# Substitutions in a nanobody against a STAS/SEC14 domain-containing protein

The target was a STAS/SEC14 domain-containing protein from Massilia.

Target sequence: MMTDPGAALPPQLDVRVSGDLLLVEVQGEMNEAVLRACQLRVVELAHATGLRRVLYDARAMIAPGANIALMQQKLDDQLGGMKLRRAIVVPGAKLAYLARIAFFEGEDRVFYDDLDAAKAWLREGA

Starting nanobody, numbered sequentially rather than by an antibody scheme: QVQLVESGGGLVQAGGSLRLSCAASGFTGRILVMGWYRQAPGKQRELVAAIFDDGDTDYADFVKGRFTISRGNAKNTVYLQMNSLSVEDTAVYYCATEVAYIADPEIYDYWGQGTQVTVSS

Predicted complex (target, then binder):
């Protein structure tokens, strides 16, 4: 008998394959448990599918404190050699700022309230 | 093009104060947030403080009320008043900003070259 991590995802979080992208939808309050669950599922799906382009739709996310963004930064230190290309779609300046803290290193871009622009950038290969 | 120029760093004794300044220039977009980050040798760059275009502020937990971020009248300048400094505050301090441009959904970030703060015991 195994733990089912997919069935344990918190209600704030949905992580799935969407076409050629990994799609993360986040809503409501972010905390350490949600953050860890998100990272684990993204890494799991990236390994299972070979996909490395991730779209984070954070438009419905309540901005957490900076400490939560710093936790994400530490989780990224644990990616090993896995390189992700990430587009983060935000509703305003507060979450844009937190995304830059969270995804400090790597190939990441932040977009204001425009999923299509984010997807287009992810698909450019640059 | 866009430049961020930090000033006010230097050597200070523990318990002392410094005031950092950062002036942004050369942009046509709207500044959404300005902030200070720091990087000590062998450590990752970390947030110190940020101030948003609506005046809201955010501080890292280690600040513990010792530092205050504020904005100049022209909104292109940000200050970091640093009081009760300790050796643990020794680092290069970077100013950073996020800018939005009309008709471009991407939010761009710009960084200064940094100013050294050294706190002696």

All structures and binding effects described here were predicted by computation, and none was measured experimentally.

## Step 1: F52Q and E106I

Introducing F52Q and E106I into the starting nanobody was predicted to destabilize the complex severely. In the binder's CDR2, F52 had rested against the target's helical residues A93, K94 and Y97, while E106 in CDR3 had touched target F111 and formed a salt bridge with target R109. The variant could not be placed reliably on the target. Losing either the aromatic ring or the charge pair could have been responsible.

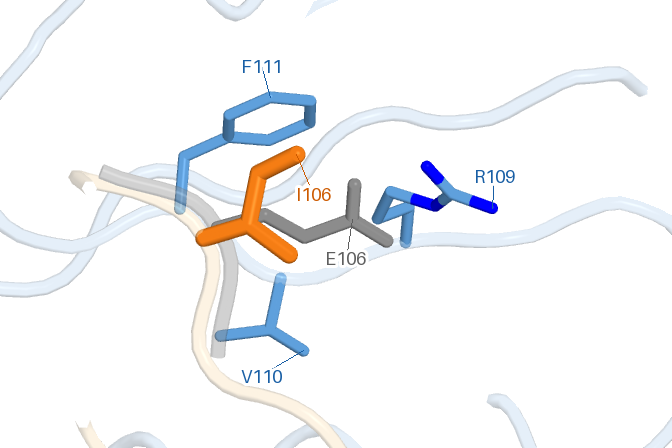
E106I beside target R109, V110 and F111, with the old side chain in gray, the new one in orange and target residues in blue. Throughout, dashed lines are the polar contacts of just the one model drawn; the text follows the consensus of the predictions, so the two can differ.

## Step 2: P105S and D109Q

Together, P105S and D109Q were predicted to stabilize the complex greatly, and this variant became the current lead. In CDR3, S105 kept proline's main-chain hydrogen bond with target Y112, gave up contact with A117 and added a hydrogen bond to D114 in a target loop. Binder Q109 still lay against target R100, without the salt bridge that aspartate had made. A small hydroxyl side chain suits a neighboring carboxylate and may explain the gain, but neither substitution was tested alone.

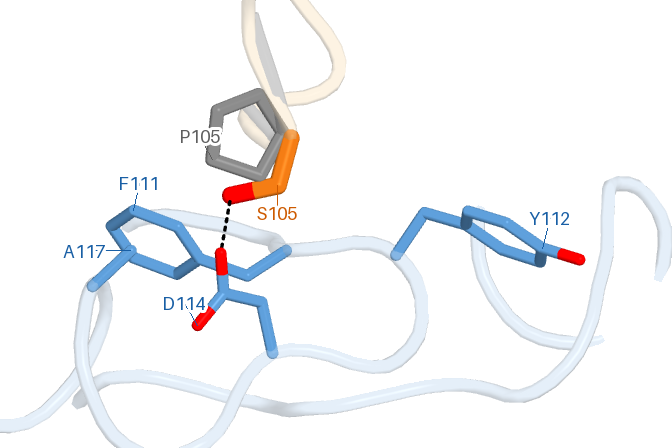
P105S with target F111, Y112, D114 and A117.

## Step 3: E98Q and S105M

A large destabilization was predicted when E98Q and S105M entered the current lead. Binder E98 had contacted target R100, and S105 had hydrogen-bonded to target D114. No dependable binding geometry emerged. Glutamine removed a negative charge near the arginine, and methionine replaced the hydroxyl with a long nonpolar chain, so either could have contributed.

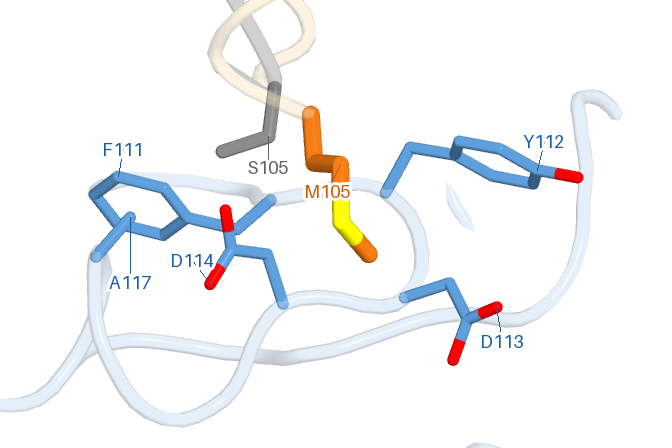
S105M overlaid on the earlier design's pose, near target Y112, D113, D114 and A117.

## Step 4: S105W

On its own, S105W was predicted to destabilize the complex sharply. The variant's contacts could not be established, but the loss was traceable to this one position. Tryptophan probably could not reproduce serine's bond to target D114, and its bulk may have disturbed the backbone pairing with target Y112.

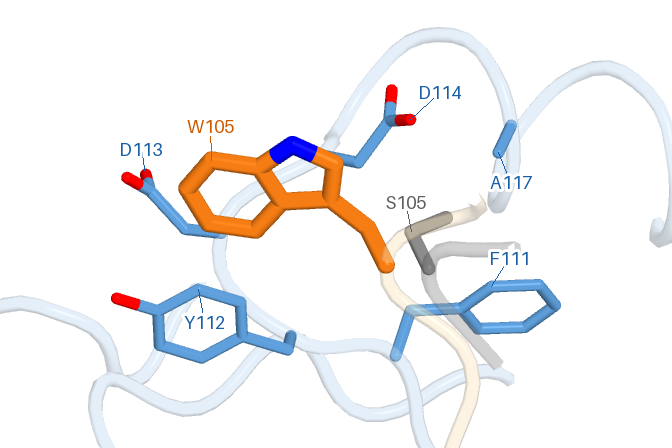
S105W superimposed on the earlier design's pose, with target Y112, D113, D114 and A117.

## Step 5: E98L and Q109E

The pair E98L and Q109E left predicted stability about the same and was not retained. Binder L98 kept the contact with target R100 and also reached A96 and Y97. Binder E109 touched R100 as glutamine had, without forming a salt bridge. The substitutions may each have been neutral, or their effects may have canceled.

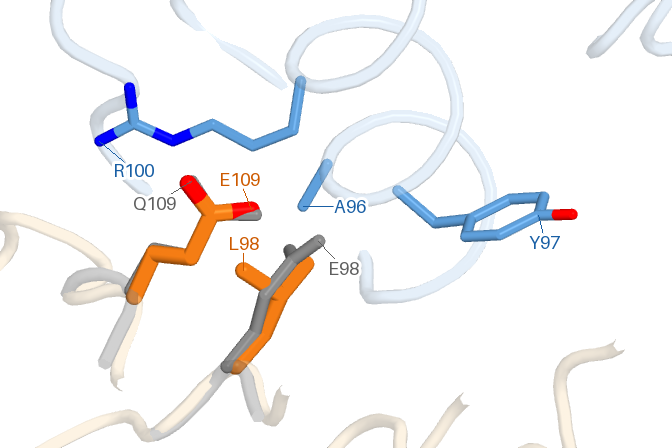
E98L and Q109E beside target A96, Y97 and R100.

## Step 6: F52W and S105I

Combining F52W with S105I was predicted to destabilize the complex heavily. Binder F52 had covered target A93, K94 and Y97, and S105 had bonded to target Y112 and D114, but the variant had no trustworthy placement. Isoleucine again put a larger nonpolar group at position 105, although the bigger ring at 52 might also have fitted poorly.

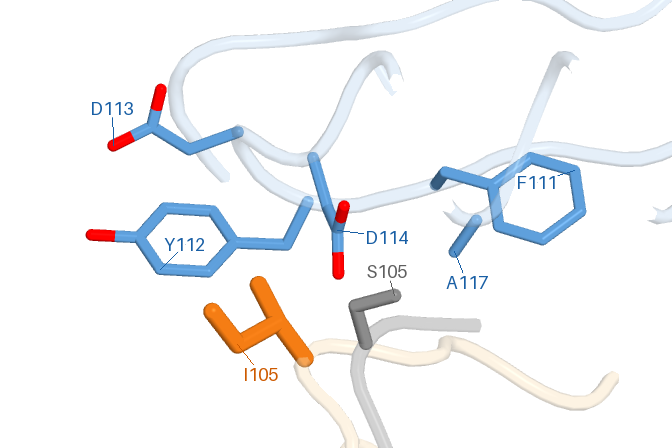
S105I laid over the earlier design's pose, near target Y112, D113, D114 and A117.

## Step 7: A50D and I107P

With A50D and I107P, the prediction was a far less stable complex. Binder A50 had touched target Y97. Binder I107 had nestled among target A96, V110 and Y112, with backbone hydrogen bonds to R100 and V110. The new arrangement was unresolved. Proline lacks the amide hydrogen used in strand pairing, and aspartate would put a charge against the tyrosine ring, making both plausible liabilities.

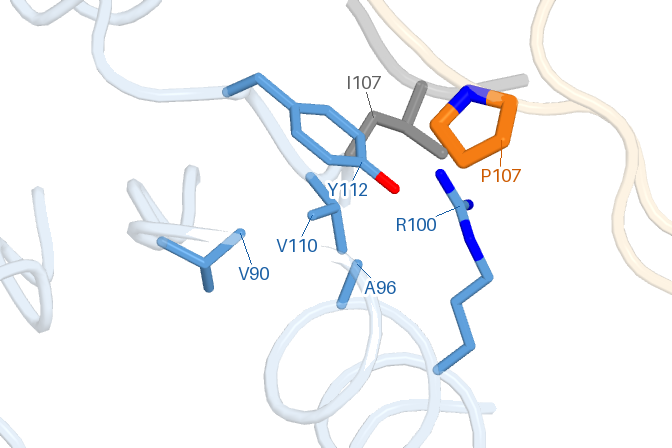
I107P among target V90, A96, R100, V110 and Y112.

## Step 8: I102E

The single substitution I102E was predicted to stabilize the complex, and it joined P105S and D109Q in the current lead. Neither residue at this CDR3 position made a persistent contact with the target, so the contacts did not explain the improvement.

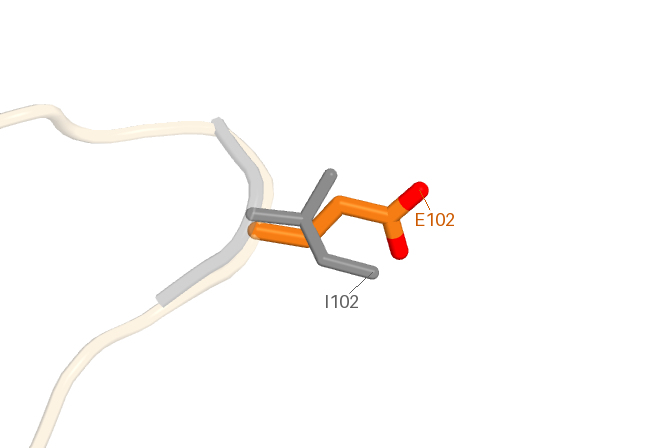
I102E, with no target residue near enough to be drawn.

## Step 9: D56N

Predicted stability was essentially unchanged by D56N, and the current lead stood. Binder D56 in CDR2 had formed a salt bridge with target K94, whereas asparagine made no lasting contact. The contact between binder E98 and target R100 also disappeared. The salt bridge apparently contributed little, as is common when water competes for both charges.

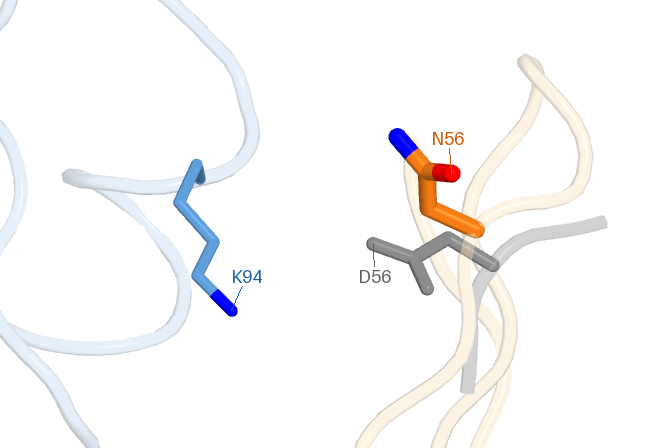
D56N beside target K94.

## Step 10: I107W

I107W was predicted to destabilize the complex greatly. Isoleucine had fitted between A96 on a target helix and V110 and Y112 on a target strand, and no reliable bound structure was obtained with tryptophan. The indole was probably too large to occupy that space while the binder's backbone stayed paired with V110.

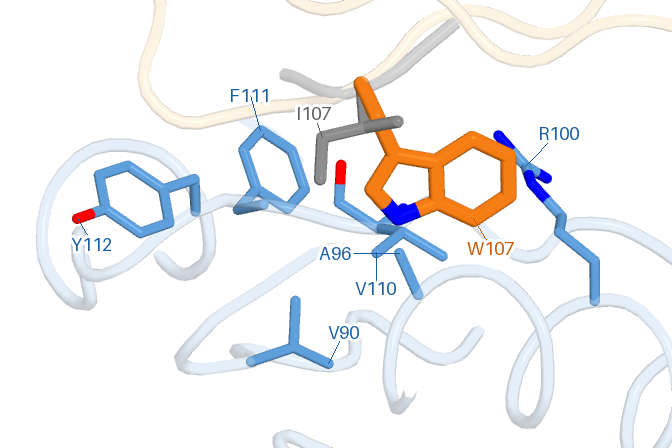
I107W overlaid on the earlier design's pose, among target V90, A96, R100, V110 and Y112.

## Step 11: F52M and D56N

Strong destabilization was predicted for F52M with D56N. Binder M52 still touched target K94 and Y97, N56 lost the salt bridge to K94, and binder E98 gained one with target R100. Because D56N alone had been neutral in the same lead, the result pointed to F52M, by itself or in combination. A flexible methionine may have matched this surface less well than a flat ring.

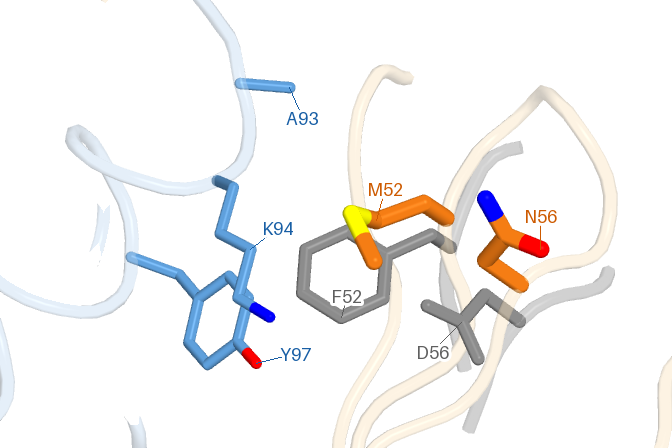
F52M and D56N with target A93, K94 and Y97.

## Step 12: E106S and I107A

The adjacent substitutions E106S and I107A were predicted to destabilize the complex severely. No credible binding mode remained. Serine could not replace the binder's salt bridge to target R109, and alanine would fill less of the space beside target A96, V110 and Y112. Their shares of the loss could not be separated.

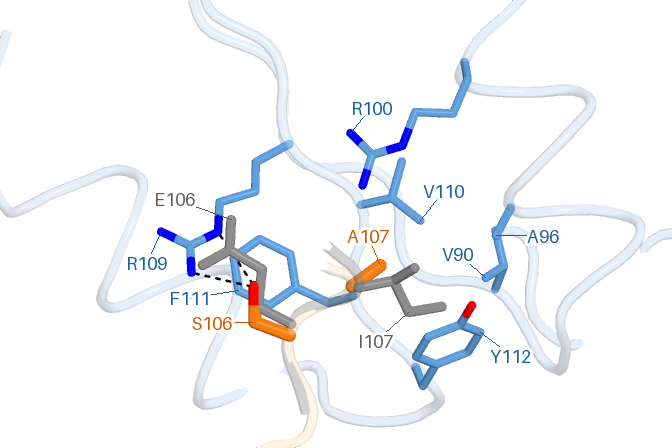
I107A and E106S near target A96, R109, V110, F111 and Y112.

## Step 13: I107F and Q109A

The complex was predicted to be much less stable with I107F and Q109A. The new contacts were uncertain. Phenylalanine may have crowded the space that binder I107 had occupied beside target A96 and V110, while alanine removed most of the side chain that had leaned on target R100.

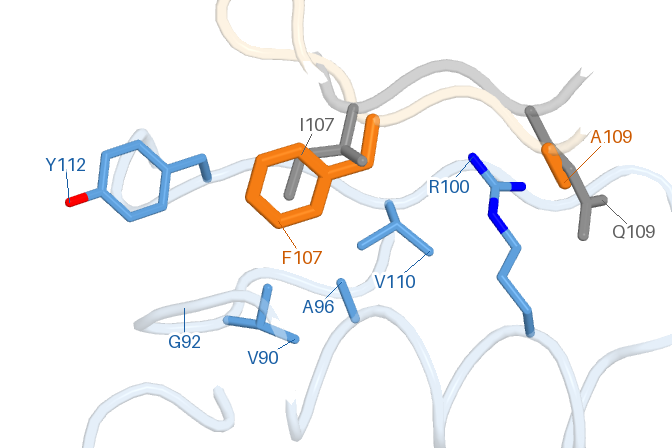
I107F and Q109A with target V90, A96, R100, V110 and Y112.

## Step 14: E98L and V99I

Pairing E98L with V99I was predicted to stabilize the complex, and both passed into the current lead. Where binder E98 had touched only target R100, leucine also met A96 and Y97. Binder position 99 had no consistent target contact before or after. Broader nonpolar packing was a plausible contributor, but the same leucine contacts had brought no net gain alongside Q109E in step 5, so E98L alone could not be credited.

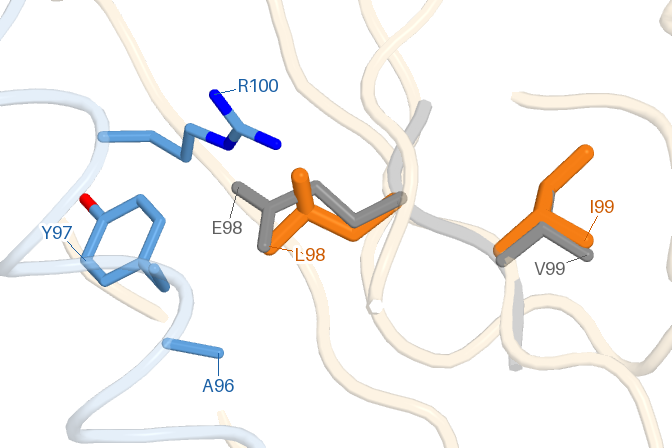
E98L and V99I with target A96, Y97 and R100.

## Step 15: F52I

F52I was predicted to destabilize the complex and was not kept. The binder's phenylalanine had spanned target A93, K94 and Y97, whereas isoleucine reached only K94. Hydrophobicity alone seemed insufficient without the ring's reach and flat face.

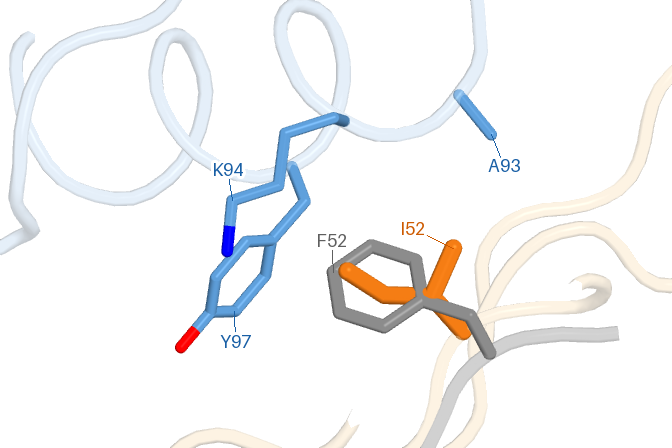
F52I beside target A93, K94 and Y97.

## Step 16: V33I and S105T

For V33I with S105T, a large destabilization was predicted. Binder I33 in CDR1 still touched target Y97, and T105 preserved the hydrogen bonds to target Y112 and D114. The contacts therefore did not explain the loss, and either added methyl group could have been responsible.

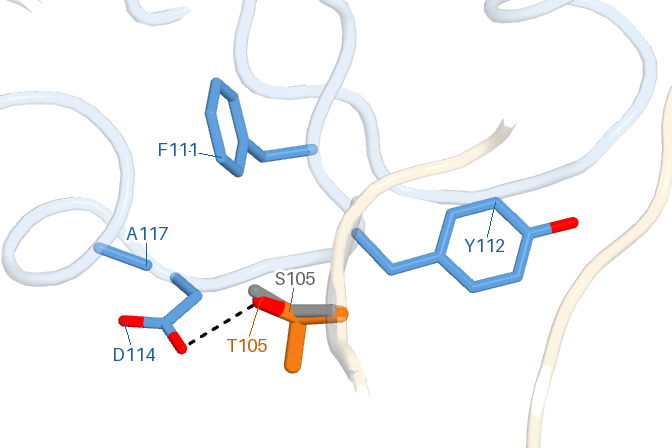
S105T with target F111, Y112, D114 and A117.

## The resulting design: E98L, V99I, I102E, P105S and D109Q

The lead from step 14 was the best overall, with a complex predicted to be far more stable than the starting one and a confidently modeled interface.

Final sequence: QVQLVESGGGLVQAGGSLRLSCAASGFTGRILVMGWYRQAPGKQRELVAAIFDDGDTDYADFVKGRFTISRGNAKNTVYLQMNSLSVEDTAVYYCATLIAYEADSEIYQYWGQGTQVTVSS

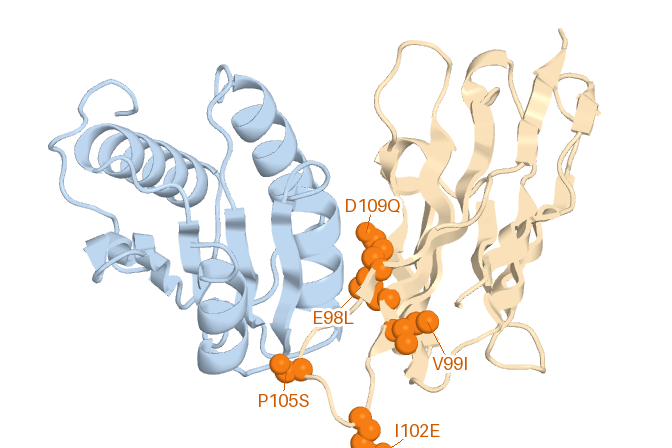
The whole final complex, with the target in pale blue, the binder in pale orange and side chains that differ from the start as orange spheres.

## What this target wants from a binder

The predictions favored a CDR3 that paired its backbone with the target's strand, through binder positions 105 and 107 opposite target Y112 and V110. Serine was preferred at 105, where its hydroxyl could reach target D114, and isoleucine at 107. Between them, binder E106 paired with target R109, though its contribution was never isolated.

On the target helix around Y97, the predictions favored phenylalanine at binder position 52, surrounded by contacts from binder L32, V33, L47, A50 and D58. Framework residues R45 and W111 met target F104. The best design placed leucine at 98 and neutral glutamine at 109 against target R100, and carried I99 and E102 without persistent target contacts. Salt bridges to target K94 and R100 appeared dispensable.

The predictions argued most clearly against tryptophan at 105 or 107 and against trading the ring at 52 for an aliphatic chain. Every other replacement of S105 or I107 also lowered predicted stability, although each came with a second substitution.